# Side-chain swaps in a minibinder against an AHH domain-containing protein

The surface covered by this binder was largely helical, with tyrosines and a tryptophan set among asparagines, glutamines and a lysine. It belonged to an AHH domain-containing protein from the Chryseobacterium group. All structures and binding effects described here were computed, not measured, and would need confirming by experiment.

Target sequence: MLKGDLRQAHHIIPWELYDNPVVQKASLSSNAFHMNEAINGIPLNNVQHYGSHANYNARIEQYLNNWNAANPNATPDQAYNYAMYIIQKAKTAIQNNPTIKINDLIF

Starting minibinder, 70 residues: QRPISAEYLFEGYRLFARYYAERNGVSEDEAERRIFGDPEMARLMARFEEALREDPSAESAEALFRRVMA

Computed backbone of the complex, before any changes:
Amino acid sequence: MLKGDLRQAHHIIPWELYDNPVVQKASLSSNAFHMNEAINGIPLNNVQHYGSHANYNARIEQYLNNWNAANPNATPDQAYNYAMYIIQKAKTAIQNNPTIKINDLIF
Amino acid sequence: QRPISAEYLFEGYRLFARYYAERNGVSEDEAERRIFGDPEMARLMARFEEALREDPSAESAEALFRRVMA
């Protein structure tokens, strides 16, 4: 059962990263991050959504993996805060570039 | 409870990363990774968050950052 309805939105941290260690740790935080929360969703117009999202997904994964490697002893709350930072970093880039495929975004 | 602007928080956290980078002689990219695992930075960032929650006004993130760090 999804918390919040994201059917009209794309996952900012992509669902492919469900098993990512940072996502898992953030789910154990006091705020209990969940992939399907409204904060992890953003509407994309047809231009932004078009084509592959492979580069976009890889960039998000790189941020999470690099943070995890740098912070092996981080708490669940720290992981949650970093996940929220990355969500907003991506969201800002997406919202500021309504005419660019998300796969071409640099952020 | 008052809503917190995620964009404002993001802007503030970038200022914390810049502050950290200058003090520790690391790149801003490295600082972004470190501030979310550093206990001292966590306390300062929490003060920023609390101040923003109390007054989500038009004060810029930079102005609020300076006030918290004064």

Two binder helices met the target. From helix 1, F10 lay against target Y85, Q88 and K89, while binder Y13 and R14 also touched that tyrosine. From helix 2, E32 engaged target Y85 and K89, R33 reached target N66 and N71, and F36 sat among the target's aromatic rings. Each mutant was made from the best design so far, the incumbent, and compared with it.

## F10L

The first swap put leucine in place of binder F10, whose ring rested on target Y85, Q88 and K89. All told, the mutant was predicted to bind more weakly, and the starting design stayed. No reliable pose emerged, but a smaller, nonaromatic side chain may have covered this patch less well.

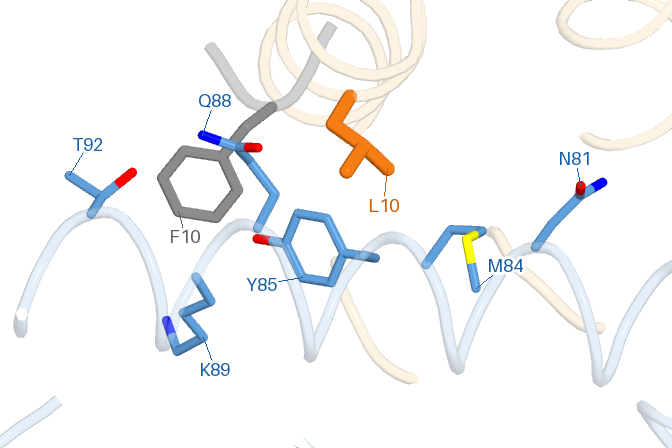
F10L is shown with the old side chain gray, the new one orange and target residues, including Y85, Q88 and K89, blue. Only one of the repeated predictions is pictured each time, with dashes for its possible hydrogen bonds; the text goes by what most predictions agree on, which may be fewer bonds.

## F10E+F36I

Binder F10 became glutamate, while F36, which nestled against target W67, N81, Y82 and Y85, became isoleucine. For this pair, predicted binding was far lower, and the complex could not be modelled with confidence. Removing both rings probably cost much nonpolar contact, although the damage could not be divided between the swaps.

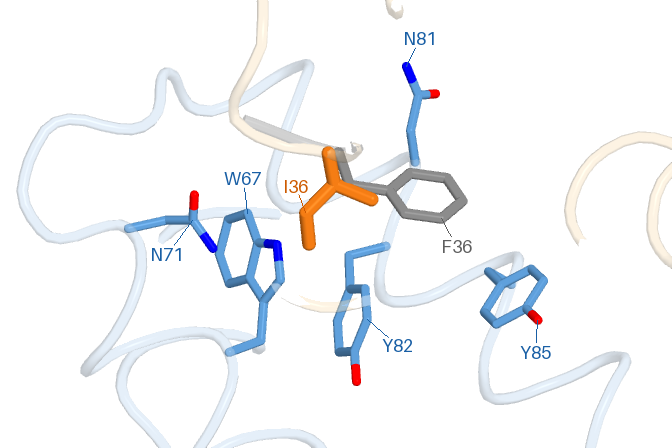
F36I is overlaid on the earlier pose beside target W67, N81, Y82 and Y85.

## A6P

Proline replaced binder A6, a helix 1 residue that only grazed target Q88. The computed effect on binding was positive, and the mutant became the incumbent. Proline made the same glancing contact, so the contacts did not explain the gain. Its ring restricts the backbone, which may have steadied the beginning of the helix.

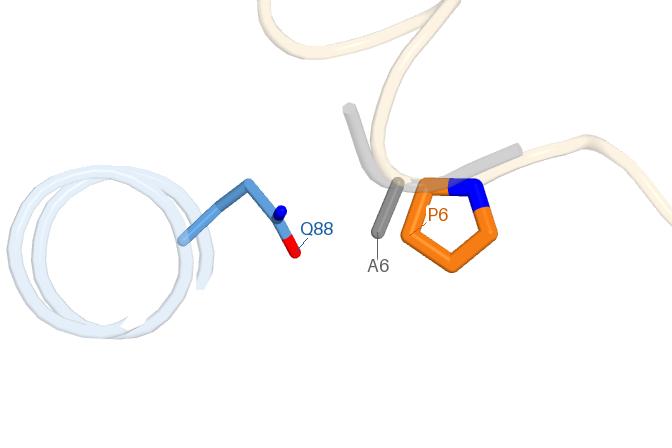
A6P is shown beside target Q88.

## F36V+G37T

Valine replaced binder F36 in the aromatic cluster, and threonine replaced G37, which brushed target N71 and Q78. Predicted affinity fell far below the incumbent's, with no dependable pose. Both newcomers branch at the beta carbon, which helices tend to disfavor. Loss of the ring or crowding at position 37 could also have contributed.

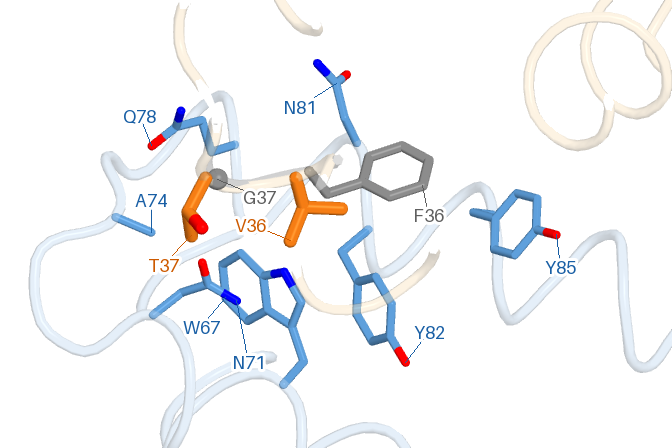
F36V+G37T is overlaid on the earlier pose near target W67, N71, Q78, Y82 and Y85.

## E32Y+R33M

Binder E32, here changed to tyrosine, had packed against and hydrogen-bonded to target Y85 and formed a salt bridge with K89. Binder R33, changed to methionine, had lain against target N66 and W67, with backbone hydrogen bonds to W67 and N71. The modelled interface was plausibly about as stable as before, and the incumbent was retained.

The pose shifted, however. Binder Y32 met target Y82 and Y85 and made a backbone hydrogen bond to W67, while M33 kept arginine's packing partners and the bond to target N71. Binder P6, F10 and Y13 gained target N31, M84 and N81, respectively, but F10 left target K89, and Y13 and R14 left target Y85. New packing may have offset the lost salt bridge.

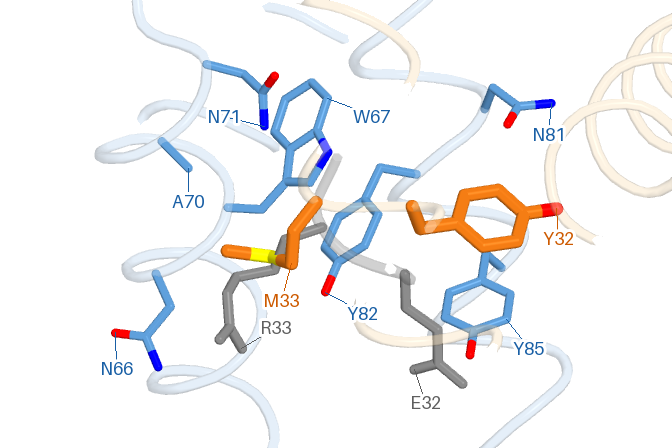
E32Y+R33M is shown with target N66, W67, N71, Y82 and Y85.

## E7K+E32K

Lysines replaced binder E7, which skimmed target Q88, and E32, the partner of target Y85 and K89. Binding was predicted to be much worse than the incumbent's, and no trustworthy pose was found. Repulsion between binder K32 and target K89 was a plausible cause, though neither charge reversal was tested alone.

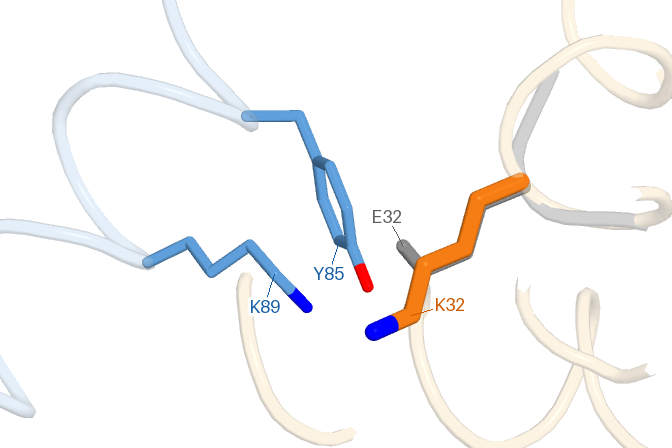
E32K is overlaid on the earlier pose beside target Y85 and K89.

## R33F

Phenylalanine replaced binder R33, which lay along target N66 and W67. On balance, this mutant was expected to bind more weakly. The ring preserved those contacts and both backbone hydrogen bonds, and even reached target Y63, so the contacts offered no explanation. A flexible chain may suit this site better than a rigid ring.

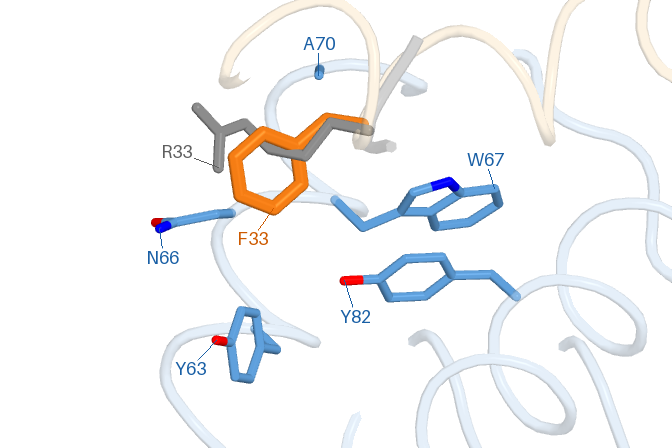
R33F is shown with target Y63, N66 and W67.

## F10M+E32D

Binder F10 and E32, which both touched target Y85 and K89, became methionine and aspartate. Computed binding for the pair was lower, and its placement was uncertain. The swaps preserved hydrophobicity and charge, respectively, suggesting that ring shape, glutamate's longer reach, or both mattered.

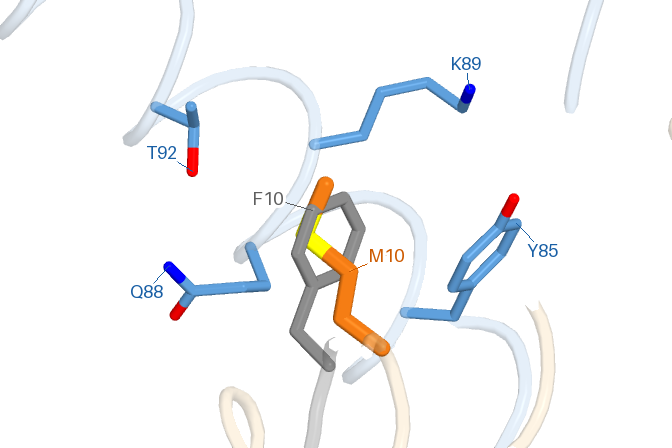
F10M is shown with target Y85, Q88, K89 and T92.

## F10N+E32V

The same binder residues around target Y85 were changed to asparagine and valine. The predicted effect was strongly negative, with no convincing pose. A small amide probably replaced the ring poorly, and valine could supply neither of glutamate's polar interactions, but their shares of the loss were unknown.

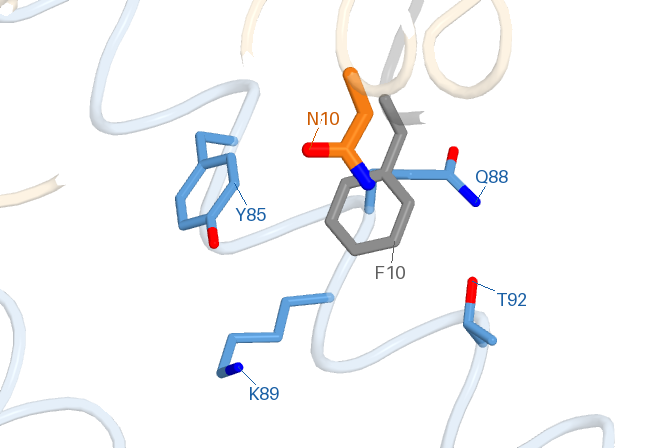
F10N is shown with target Y85, Q88, K89 and T92.

## D29E+R33H

Binder D29, which had no lasting target contact, became glutamate, and R33, beside target N66 and W67, became histidine. The interface was predicted to be less stable, and its geometry was unresolved. This fitted the idea that rings suit position 33 poorly, although D29E may have contributed.

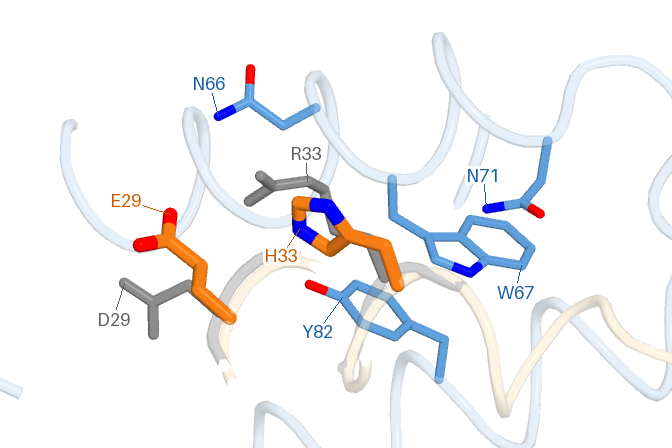
D29E+R33H is shown with target N66, W67, N71 and Y82.

## Y8E+Y13M

Two tyrosines in binder helix 1 were exchanged: Y8, without steady target contact, for glutamate, and Y13, resting on target Y85, for methionine. Predicted binding was better than the incumbent's, and both swaps were carried forward with A6P.

Binder M13 still touched target Y85, and E8 remained uninvolved. Elsewhere, binder F10 reached target T92 and G37 gained a backbone hydrogen bond to target Q78, while R14 lost target Y85 and R33 lost its backbone bond to target W67. Flexible methionine may have let the helices settle differently, but neither swap could be credited alone.

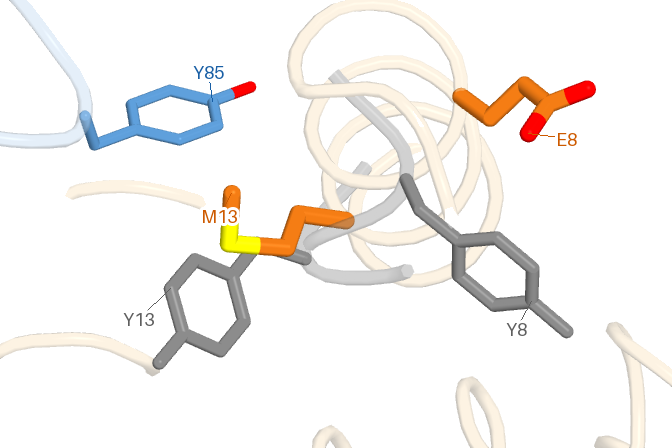
Y8E+Y13M is shown with target Y85.

## G37F

Phenylalanine replaced binder G37, whose backbone now bonded to target Q78. Modelled affinity was far below the incumbent's, and no pose could be trusted. Glycine has only a hydrogen for a side chain, so a bulky ring probably obstructed the close approach of helix 2.

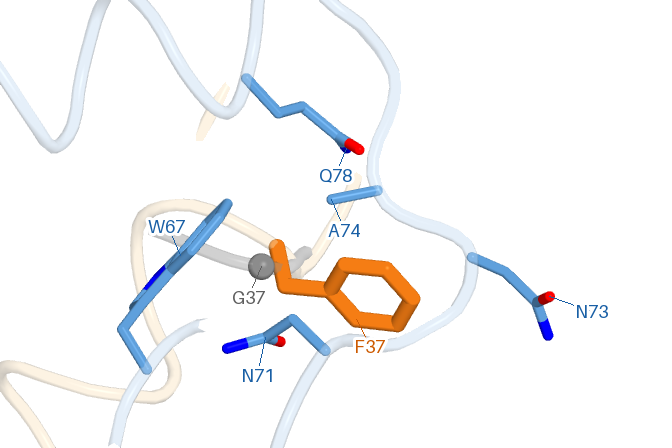
G37F is shown with target W67, N71, A74 and Q78.

## L9H+A58G

Binder L9 in helix 1 became histidine, and A58 in a loop became glycine; neither had touched the target consistently. The computed interface was plausibly more stable, and this mutant became the incumbent. Neither new residue made a steady contact, and binder F10 lost target T92, so the contacts left the gain unexplained. An effect on the binder's own fold was possible.

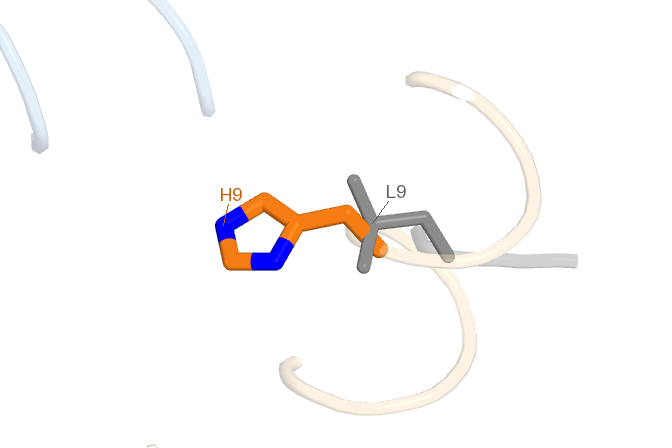
L9H is shown with no target residue near enough to draw.

## G37F

Binder G37, still bonded to target Q78, was swapped for phenylalanine in the new incumbent. For this mutant, predicted binding was far lower, again without a reliable pose. The changes at positions 9 and 58 had apparently made no room for the ring.

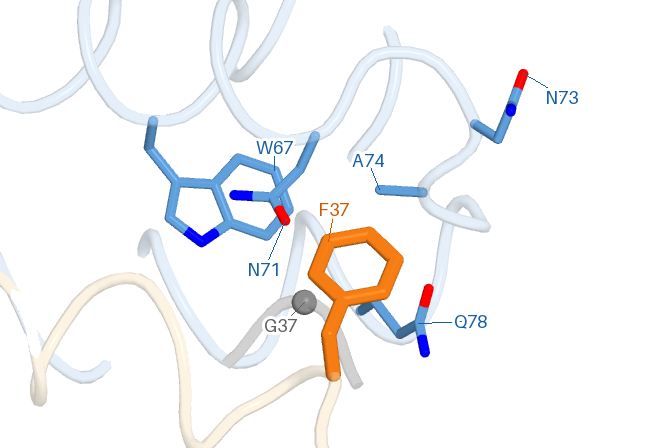
G37F is shown near target W67, N71, N73 and Q78.

## R43D

Aspartate reversed the charge of binder R43, a helix 3 residue with no persistent target contact. The computed effect on binding was negative. D43 also stayed off the target, but binder R33 lost its packing with target W67 and G37 its bond to target Q78, while R14 regained target Y85. The charge change may have disturbed helix 2 indirectly.

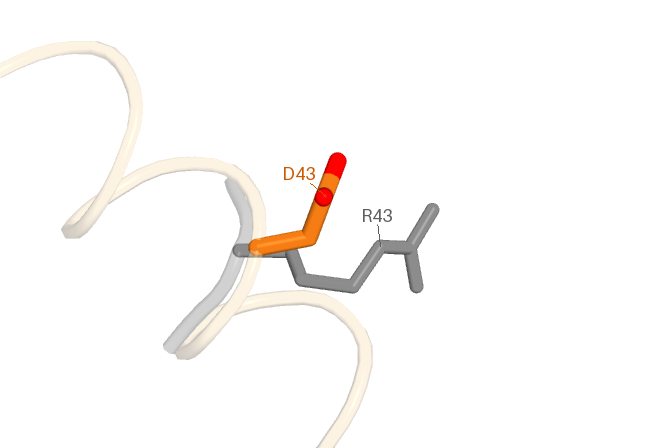
R43D is shown with no target residue within drawing distance.

## G37F+M41I

Phenylalanine at binder G37, the partner of target Q78, was combined with isoleucine at M41, which made no steady contact from helix 3. Expected affinity was much lower than the incumbent's, and the pose was uncertain. G37F alone had done similar harm, so little could be learned about M41I.

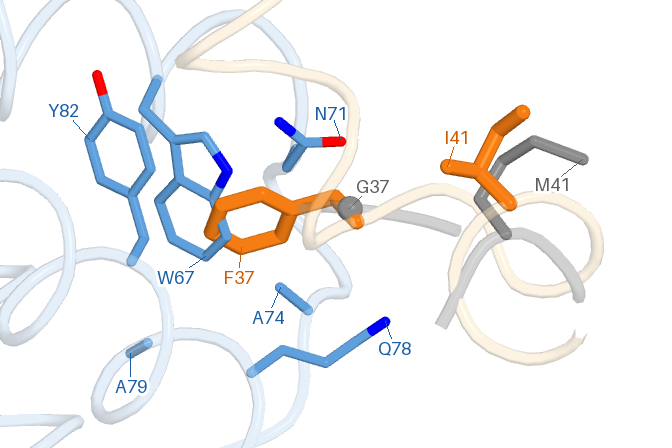
G37F+M41I is overlaid on the earlier pose near target W67, N71, Q78 and Y82.

## F10L

Leucine replaced binder F10, still lying on target Y85, Q88 and K89, in the current incumbent. The modelled interface was much less stable.

Leucine kept those partners and added target T92. Binder H9 packed against and hydrogen-bonded to target Q88, and R33 recovered its backbone bond to target W67, but E32 lost its salt bridge to target K89. The added contacts apparently could not make up for the missing ring, and perhaps the missing ion pair.

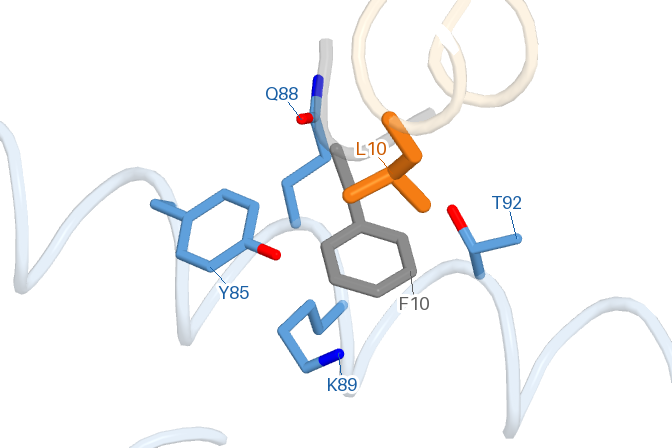
F10L is shown with target Y85, Q88, K89 and T92, the old binder overlaid on the new pose.

## P6A+G37F

Binder P6, in light contact with target Q88, reverted to alanine, and G37, bonded to target Q78, became phenylalanine. Predicted binding was far worse than the incumbent's, with no credible pose. Crowding at position 37 probably sufficed, though undoing the proline may have added to the loss.

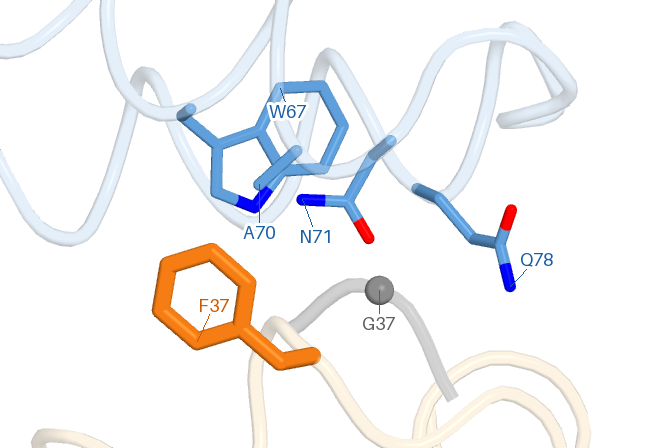
G37F is shown with target W67, A70, N71 and Q78.

## G37F+A42S

Binder G37, beside target Q78, became phenylalanine, while A42, lacking regular target contact in helix 3, became serine. All told, the mutant was predicted to bind far more weakly and could not be placed reliably. Serine evidently did not relieve the presumed clash.

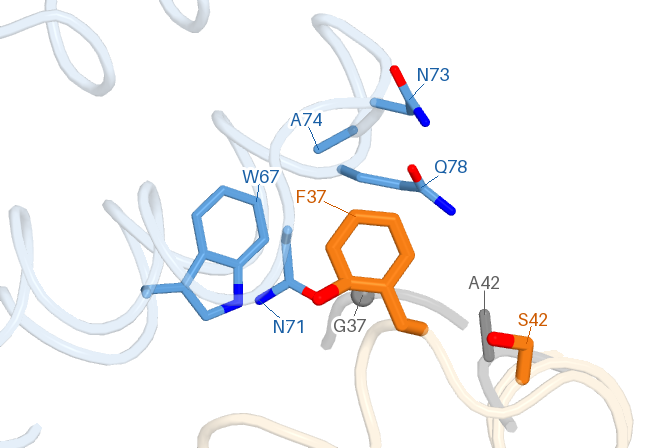
G37F+A42S is shown with target W67, N71, A74 and Q78.

## A6P+Y8E+L9H+Y13M+A58G

The best design carried these five swaps. It had a confidently modelled interface and was predicted to bind far better than the start.

Final sequence: QRPISPEEHFEGMRLFARYYAERNGVSEDEAERRIFGDPEMARLMARFEEALREDPSGESAEALFRRVMA

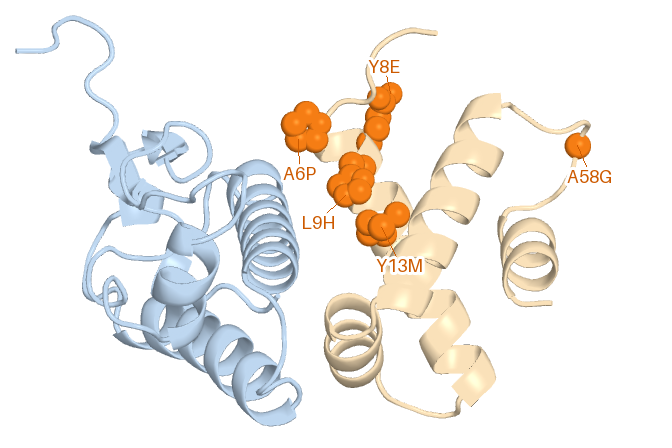
The final complex is shown with the target pale blue, the binder pale orange and side chains that differ from the start as orange spheres.

The predictions favored a binder that surrounded target Y85 with F10, M13, E32 and F36. Phenylalanine was preferred at position 10, where even leucine fell short, and apparently at 36, against target N81, Y82 and Y85, though that ring was only replaced in double mutants. Position 13 accepted methionine or tyrosine. Glutamate at 32 suited target Y85 and K89, although tyrosine paired with M33 did about as well in a shifted pose. Further along helix 2, the models favored a long, flexible residue at 33 against target N66 and W67, and glycine at 37, with its backbone bonded to target Q78.

Outside this core, they favored proline at binder position 6, E8 together with M13, and H9 together with G58. They argued against bulk at 37 most consistently, and also against losing either interface phenylalanine, placing a ring at 33 or putting aspartate at 43. Lysine or a short side chain at 32 looked unfavorable too, although that evidence came only from paired swaps.